# Designing a minibinder against a clostridial DUF1027 protein

The target is the DUF1027 domain-containing protein from Clostridium sp.

Target sequence: MKDIIVLNDKKYKIIDNYGNCIKIEEIESFLTSYFDIYDYICGDYAYDRLRLKGFCDKENKNLNKINDIKGYEKYISDLCSYKCKHFLLKKEKTK

Starting binder sequence: GDDFVKTLRYRIPKKFVEEFQAEAMAYHRIYPGGMEISINGEPVSPNQTLTFDPDDGDFVDFTIRLSPSLDEEIREAVRVELERMAKALRKQ

Computed backbone of the complex, before any changes:
């Protein structure tokens, strides 16, 4: 199984891919500069179209109570109450 | 008194309104009763689908009212995230 993908010339590790729903070109079309500060990109299809949300590791200077990666499972549970397709990508660090 | 302690206002380019709305509505669903969202002056529900007249100008006005029932840290985090998103979308 391939566990690394490239989005907009940056490498991401696939952490979750429920329903095998990762479509690179689709994600790239939604992946604006807004997401540059996050360590993770979460995607879901709870409302039949892709929605993205960013999350931070605890070391991120932009960490706050609503973007902490510890909240990822609750976020998905609240929005994907019945097995909706979703994924979690972790940005690979660069020097 | 007023059930809302903070009002946030954003002008969002029309072509990015779905992205901004999706973010704000996610918070609305996660914190029920904690916020009220209005678009161009009209209150919206969390799952409402919107269409916009293409001749109605290039921007949509969001008003987001935050309830004192939300913890102050949550209110500030929501404000920070939405402000940062609005700034990024206006620069595109």
């Amino acid at each position: 199984m391939k566990d690394i993908i490239v989005l907009n010339d940056k490498k991401y590790k696939i952490i979750d891919n429920y329903g095998n729903c990762i479509k690179i070109e689709e994600i790239e079309s939604f992946l604006t500069s807004y997401f540059d500060i996050y360590d993770y990109i979460c995607g879901d299809y709870a409302y039949d179209r892709l929605r993205l949300k960013g999350f931070c590791d605890k070391e991120n200077k932009n960490l706050n109570k609503i973007n902490d990666i510890k909240g990822y499972e609750k976020y998905i549970s609240d929005l994907c109450s019945y097995k909706c397709k979703h994924f979690l990508l972790k940005k690979e660090k660069t020097k | 008194g007023d059930d809302f302690v903070k009002t946030l206002r954003y002008r969002i380019p029309k072509k990015f309104v779905e992205e901004f709305q999706a973010e704000a509505m996610a918070y609305h669903r996660i914190y029920p009763g904690g916020m009220e969202i209005s678009i161009n002056g009209e209150p919206v529900s969390p799952n409402q689908t919107l269409t916009f007249d293409p001749d109605d100008g290039d921007f949509v006005d969001f008003t987001i009212r935050l309830s004192p029932s939300l913890d102050e840290e949550i209110r500030e985090a929501v404000r920070v995230e939405l402000e940062r998103m609005a700034k990024a979308l206006r620069k595109q």

All structures and binding effects here are model predictions, and experiments might show otherwise.

## Helix 2 and its surroundings

Q: What does the replacement E73K, in binder helix 2, do to the starting design?

A: It is computed to be unfavorable. Binder E73 forms a salt bridge with target K65, and lysine would put like charges together. Repulsion is a plausible cause, but the variant cannot be placed reliably on the target, and it is dropped.

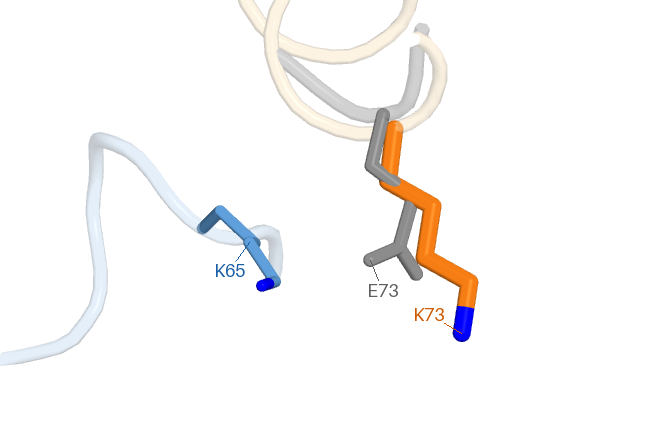
E73K beside target K65, with the old side chain gray, the new one orange and the target residue blue. Here and below, any dashes link polar atoms that lie close in one sampled model; the discussion ignores those that don't recur across predictions.

Q: How does a variant with R29A in helix 1 and E81Y in helix 2 fare?

A: It ranks lower and is discarded. Binder R29 lies against target Y47 and L79, while binder E81 hydrogen-bonds to target Y34, Y38, N64 and N67. Alanine offers little surface, and a bulky tyrosine probably fits that polar network poorly. The new binding arrangement is uncertain, and either replacement could be responsible.

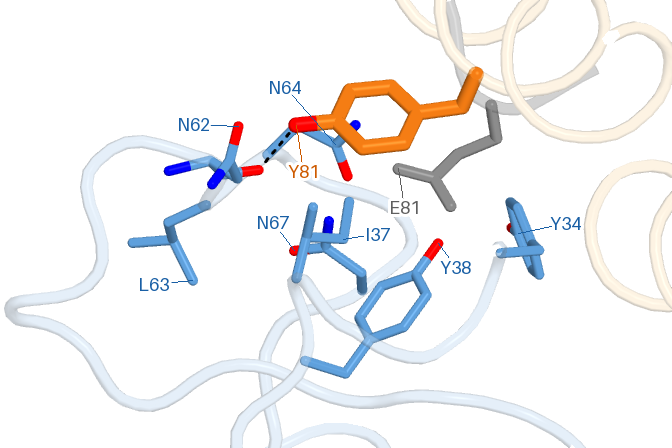
E81Y among target residues including Y34, Y38, N64 and N67.

Q: What follows from A77V in helix 2?

A: The ranking is about unchanged, so alanine stays. Both side chains touch target N64 and I66, suggesting room for a slightly larger residue but no reward for it. Nearby, binder E81 loses contact with target I66 and its hydrogen bond to N67.

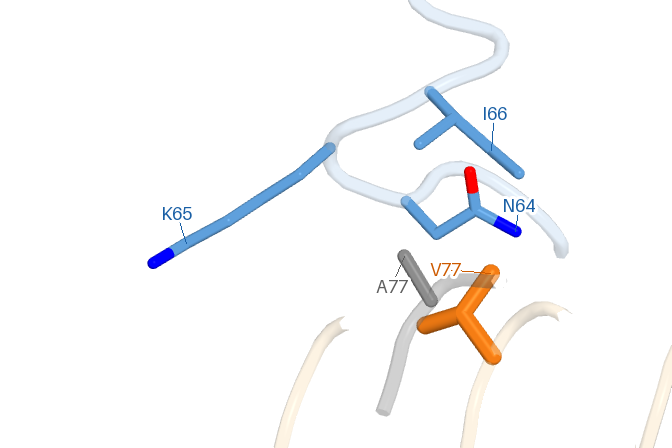
A77V next to target N64, K65 and I66.

Q: What happens with N47D in a binder loop and A88V in helix 2?

A: The modelled interface improves, and this variant becomes the parent sequence, on which further replacements are made. Binder D47 still touches target Y47, though without asparagine's hydrogen bond. V88 meets target Y34 as alanine does, and binder E81 settles against target Y38. Valine may cover the Y34 ring more fully, but neither replacement is tested alone.

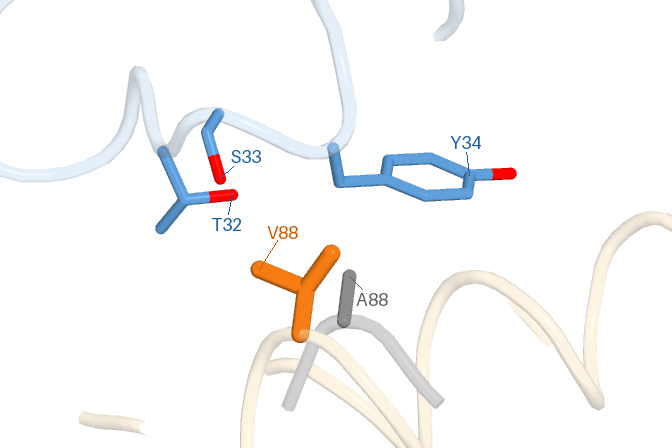
A88V with target T32, S33 and Y34.

## Charged side chains on both helices

Q: How do E18R and A22Y, both in helix 1, compare with the parent sequence?

A: The variant ranks about level and is not kept. Binder R18 trades a salt bridge with target R49 for a close approach of like charges, and Y22 rests on target R51, as alanine does. Binder V78 gains contact with target I66, which might offset the less suitable charge.

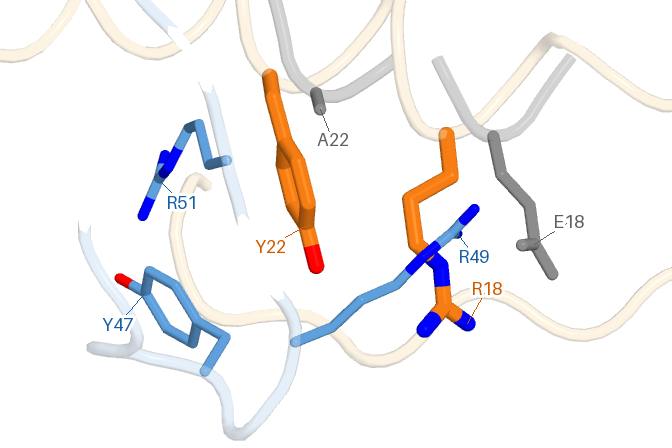
A22Y and E18R near target Y47, R49 and R51.

Q: What is the effect of E18L in helix 1 together with E81K in helix 2?

A: The modelled interface deteriorates, so the parent sequence stands. Binder L18 touches target R49 and R51 but cannot form a salt bridge. K81 only grazes target Y34, Y38, N64 and N67, and the binder shifts position. Lysine cannot accept hydrogen bonds as glutamate does, a likely contributor alongside the lost bridge.

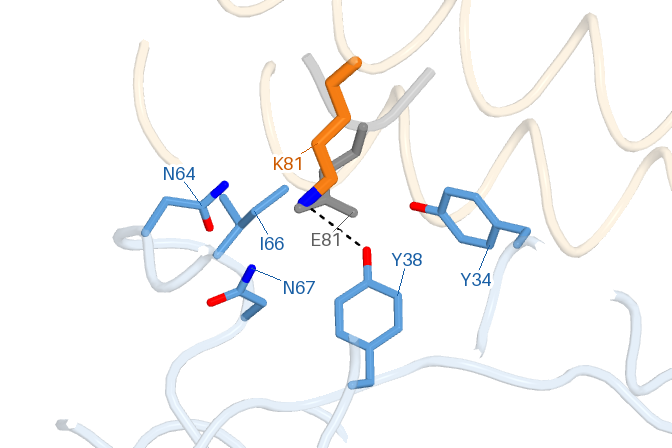
E81K with target Y34, Y38, N64, I66 and N67.

Q: Where does a variant with R84S in helix 2 and Q92R at the binder's C-terminus rank?

A: It ranks lower and is set aside. Binder R84 stretches along target Y34 and I37, hydrogen-bonding to the Y34 backbone and to Y38, whereas serine merely touches Y34. Binder position 92 contacts target T32 either way, so losing the long arginine at 84 seems the likelier cause.

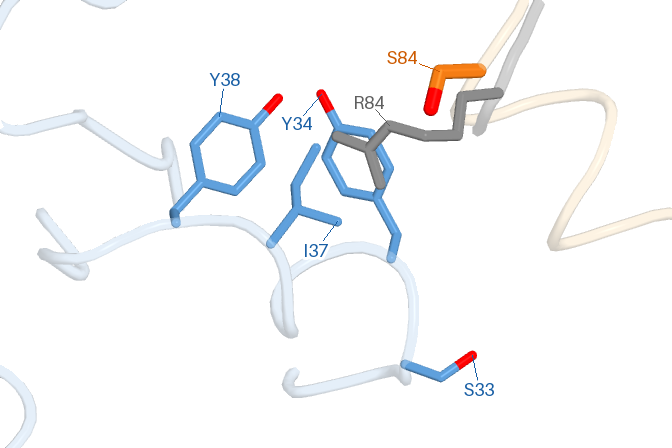
R84S beside target S33, Y34, I37 and Y38.

## The target-facing side of helix 1

Q: What comes of E19L and A22G in helix 1?

A: The pair is computed to be favorable and joins the parent sequence. Binder E19 touches target F30, while leucine reaches both F30 and F35, a sensible match for aromatic rings. At binder position 22, alanine's contact with target R51 gives way to a backbone hydrogen bond. Binder E18 also gains target F30, and binder I30 gains target D78 and L79. The helix may sit more snugly, though the credit cannot be divided.

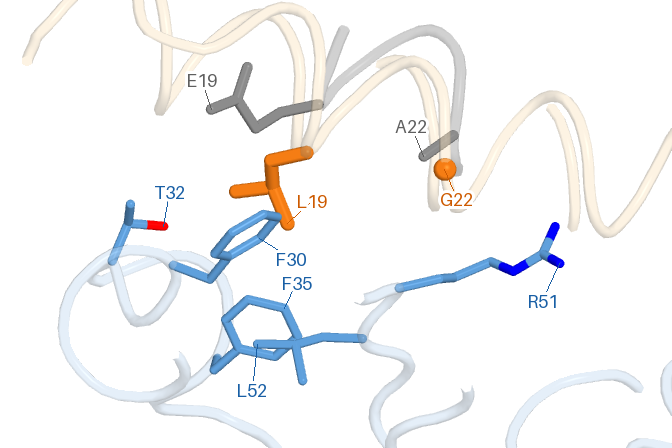
E19L and A22G with target F30, T32, F35, R51 and L52.

Q: How does helix 1 respond to Y27F and R29Y?

A: The modelled interface deteriorates, and neither is retained. Binder F27 still meets target I66 but lacks the hydroxyl that bonds to target K53. Y29 preserves arginine's contacts with target Y47 and L79, yet the contacts just gained by binder E18 and I30 disappear. Both the missing bond and altered seating may matter.

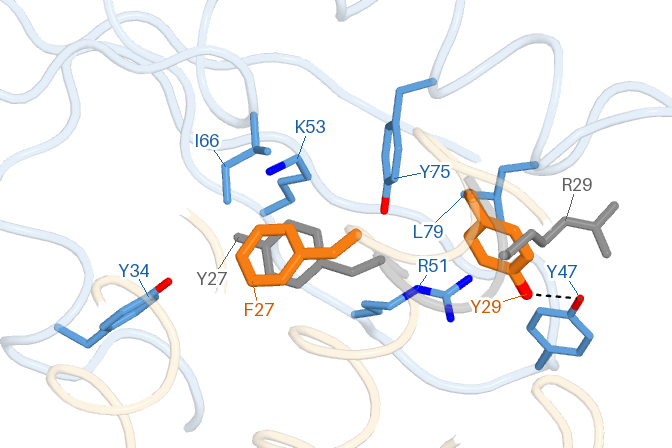
R29Y and Y27F near target Y47, K53, I66 and L79, with the old binder superimposed on the new pose.

Q: And if helix 1 carries G22D and Y27L?

A: This variant ranks lower and is dropped. Binder D22 gains a salt bridge with target R49 but loses the backbone bond to R51, while L27 touches target I66 without bonding to K53. Binder L19 also leaves target F35. The new bridge apparently does not repay these losses.

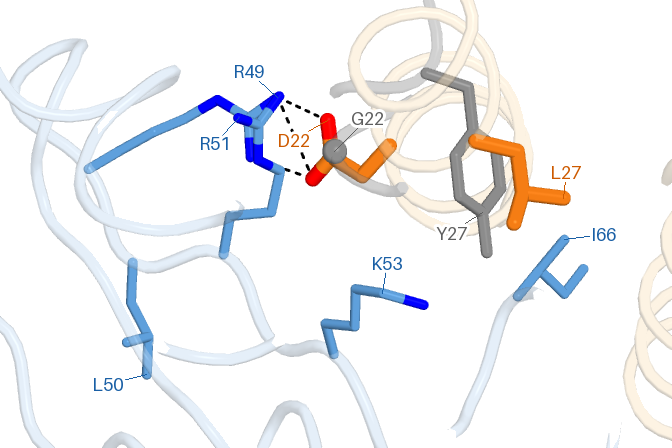
G22D and Y27L with target R49, R51, K53 and I66.

Q: What do F16I and E23D, also in helix 1, bring?

A: They are computed to be unfavorable, leaving the parent sequence as it is. Binder F16 only brushes target T32, and isoleucine makes no lasting contact. Binder E23 touches and hydrogen-bonds to target Y34, which aspartate scarcely reaches. Aspartate probably holds its charge too near the backbone to bond, while offering little nonpolar surface in exchange.

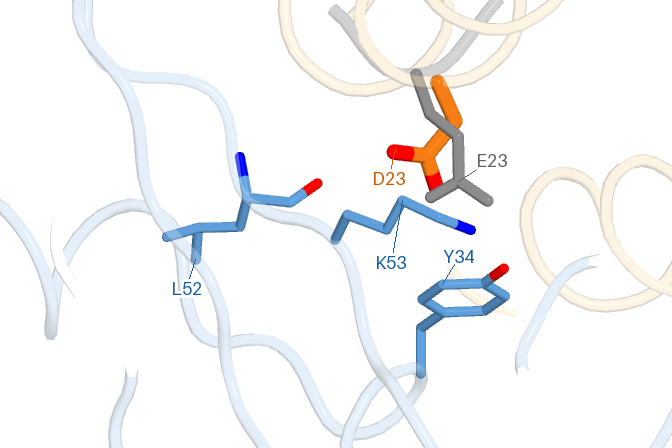
E23D near target Y34, L52 and K53.

Q: How does E23L alone fare at that helix 1 site?

A: The modelled interface improves, giving a new parent sequence. Leucine gives up target Y34 and lies against target K53. Binder E81 now forms a salt bridge with that lysine, releasing its hydrogen bonds to target N64 and N67. Leucine may support the lysine's hydrocarbon stem, while removing a competing negative charge may free its tip to pair with E81.

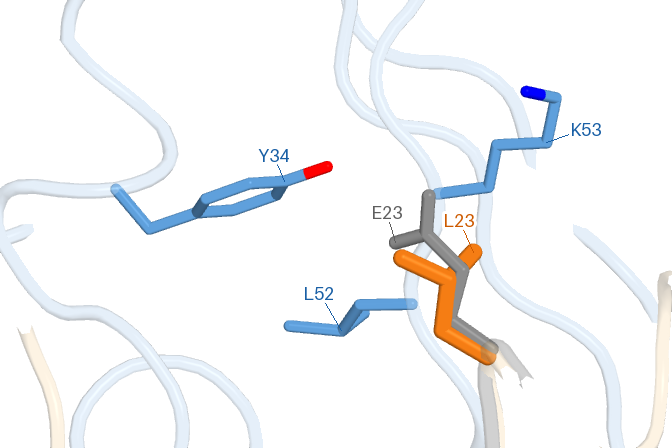
E23L near target Y34, L52 and K53.

## The target's Y75 and L79 patch and the binder loop

Q: What results from I30L in helix 1 and M85L in helix 2?

A: The pair is computed to be roughly neutral and is not adopted. Binder L30 keeps target Y75, D78 and L79, and L85 keeps target Y34. Both sites seem to accept a similar hydrophobic residue, although binder G22 loses its bond to target R51 and binder A26 leaves target Y75 and L79.

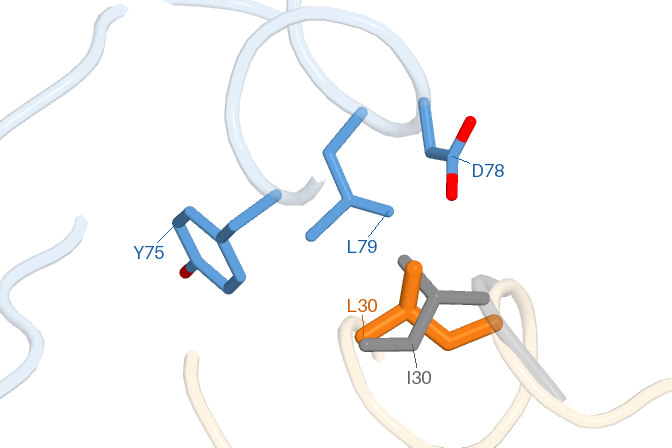
I30L against target Y75, D78 and L79.

Q: How does A26I in helix 1 fare alongside T49P in the binder loop?

A: The variant ranks far lower and is discarded. Binder A26 nestles among target R51, Y75 and L79, and isoleucine exchanges L79 for K53. Binder G22 loses its bond to target R51, and binder L23 and Y27 lose their interactions with target K53, suggesting that the added bulk displaces the helix. Binder T49 hardly touches the target and proline makes no stable contact, so contacts say little about its role.

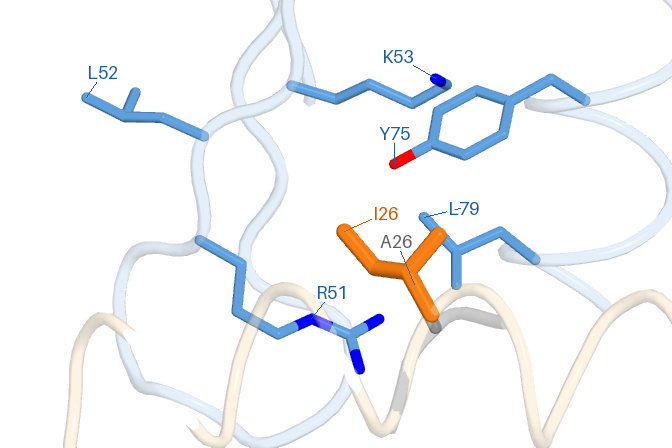
A26I among target R51, L52, K53, Y75 and L79.

Q: What about the binder loop replacements P46A and T51D?

A: The modelled interface holds about steady, and the parent sequence is retained. Binder position 46 only skims target Y47 with either residue. Binder D51 forms a salt bridge with target R49, which threonine hardly reaches. The bridge may add little because binder E18 already pairs with that arginine.

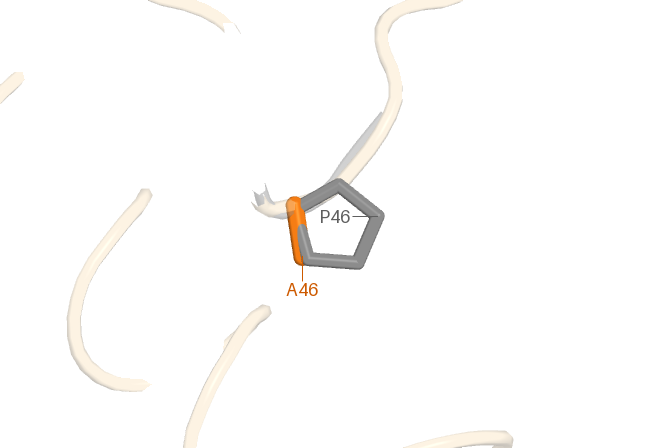
P46A, with no target residue close enough to be drawn.

Q: What does A26I in helix 1 do by itself?

A: It is computed to be unfavorable, so alanine stays. Isoleucine again meets target K53 in place of L79, and binder G22, L23 and Y27 lose the same interactions, which supports crowding as the cause. The larger drop with T49P suggests that proline carries its own cost, perhaps by constraining the loop.

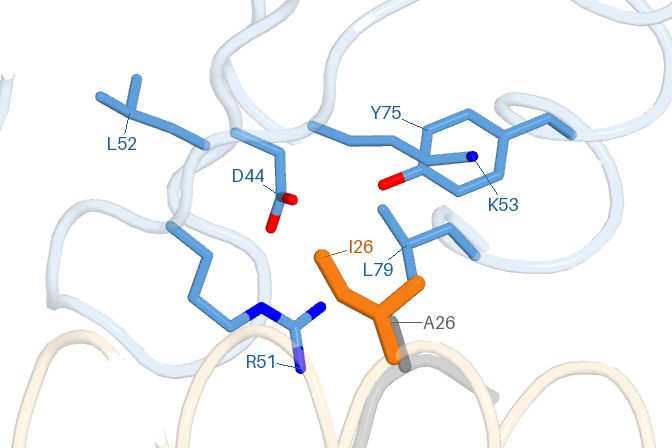
A26I with target D44, R51, K53, Y75 and L79.

## Around target F30 and F35

Q: What happens with L19N in helix 1 and I74V in helix 2?

A: The variant ranks lower and is not kept. Binder N19 hydrogen-bonds to the backbone of target F30 but gives up leucine's packing with F30 and F35. The smaller V74 keeps target K65 and loses I66. Reduced hydrophobic contact at either site could explain the result, even though binder M85 gains target F35.

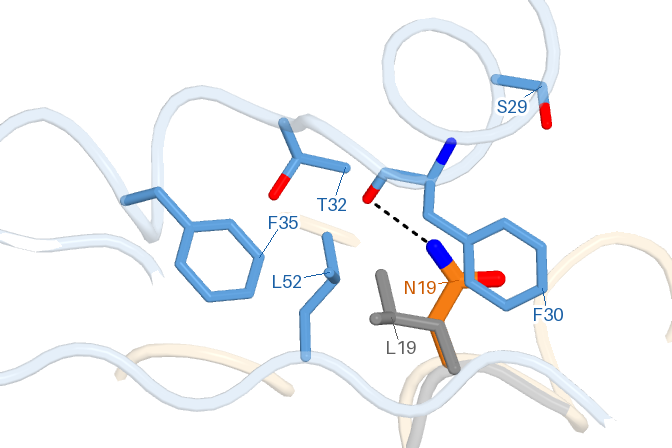
L19N beside target S29, F30, T32, F35 and L52.

Q: How do L19N and A26I behave together in helix 1?

A: The modelled interface deteriorates, and both are dropped. Binder N19 again trades aromatic packing for a bond to the target F30 backbone, and I26 again meets target K53 rather than L79. Binder G22 loses its bond to target R51, and binder L23 leaves target K53. Neither replacement appears to rescue the other.

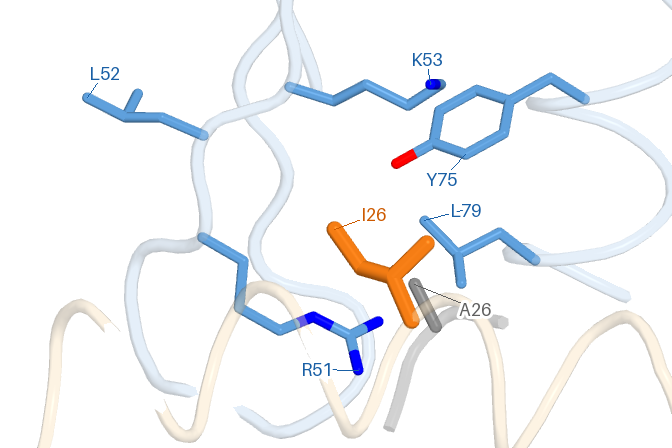
A26I surrounded by target R51, L52, K53, Y75 and L79.

## The whole interface

The best design is the E23L variant, which also carries E19L, A22G, N47D and A88V. It ranks far higher than the start, and its interface is predicted with confidence.

Final binder sequence: GDDFVKTLRYRIPKKFVELFQGLAMAYHRIYPGGMEISINGEPVSPDQTLTFDPDDGDFVDFTIRLSPSLDEEIREAVRVELERMAKVLRKQ

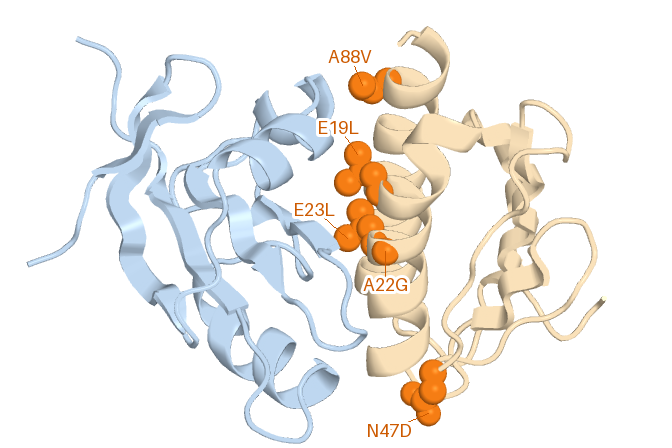
The final complex, with the target pale blue, the binder pale orange and side chains that differ from the start as orange spheres.

On binder helix 1, the predictions favor leucine at 19 against target F30 and F35, leucine at 23 against target K53, and a small alanine at 26. Glycine at 22, favorable together with L19, lets the backbone bond to target R51. Tyrosine at 27 supplies a hydrogen bond to target K53, and a branched hydrophobic residue at 30 covers target Y75 and L79.

On binder helix 2, they favor glutamate at 73 for target K65, glutamate at 81 for target K53 and Y38, and arginine at 84 for target Y34 and Y38. Hydrophobic residues suit position 74, beside target I66, and positions 85 and 88, over target Y34.

The predictions argue most directly against lysine at binder position 73 and isoleucine at 26. Paired replacements also caution against asparagine at 19, aspartate at 23, proline at 49, and giving up Y27, E81 or R84. An added salt bridge or hydrogen bond is no assurance of better predicted binding, especially when it comes at the expense of existing packing.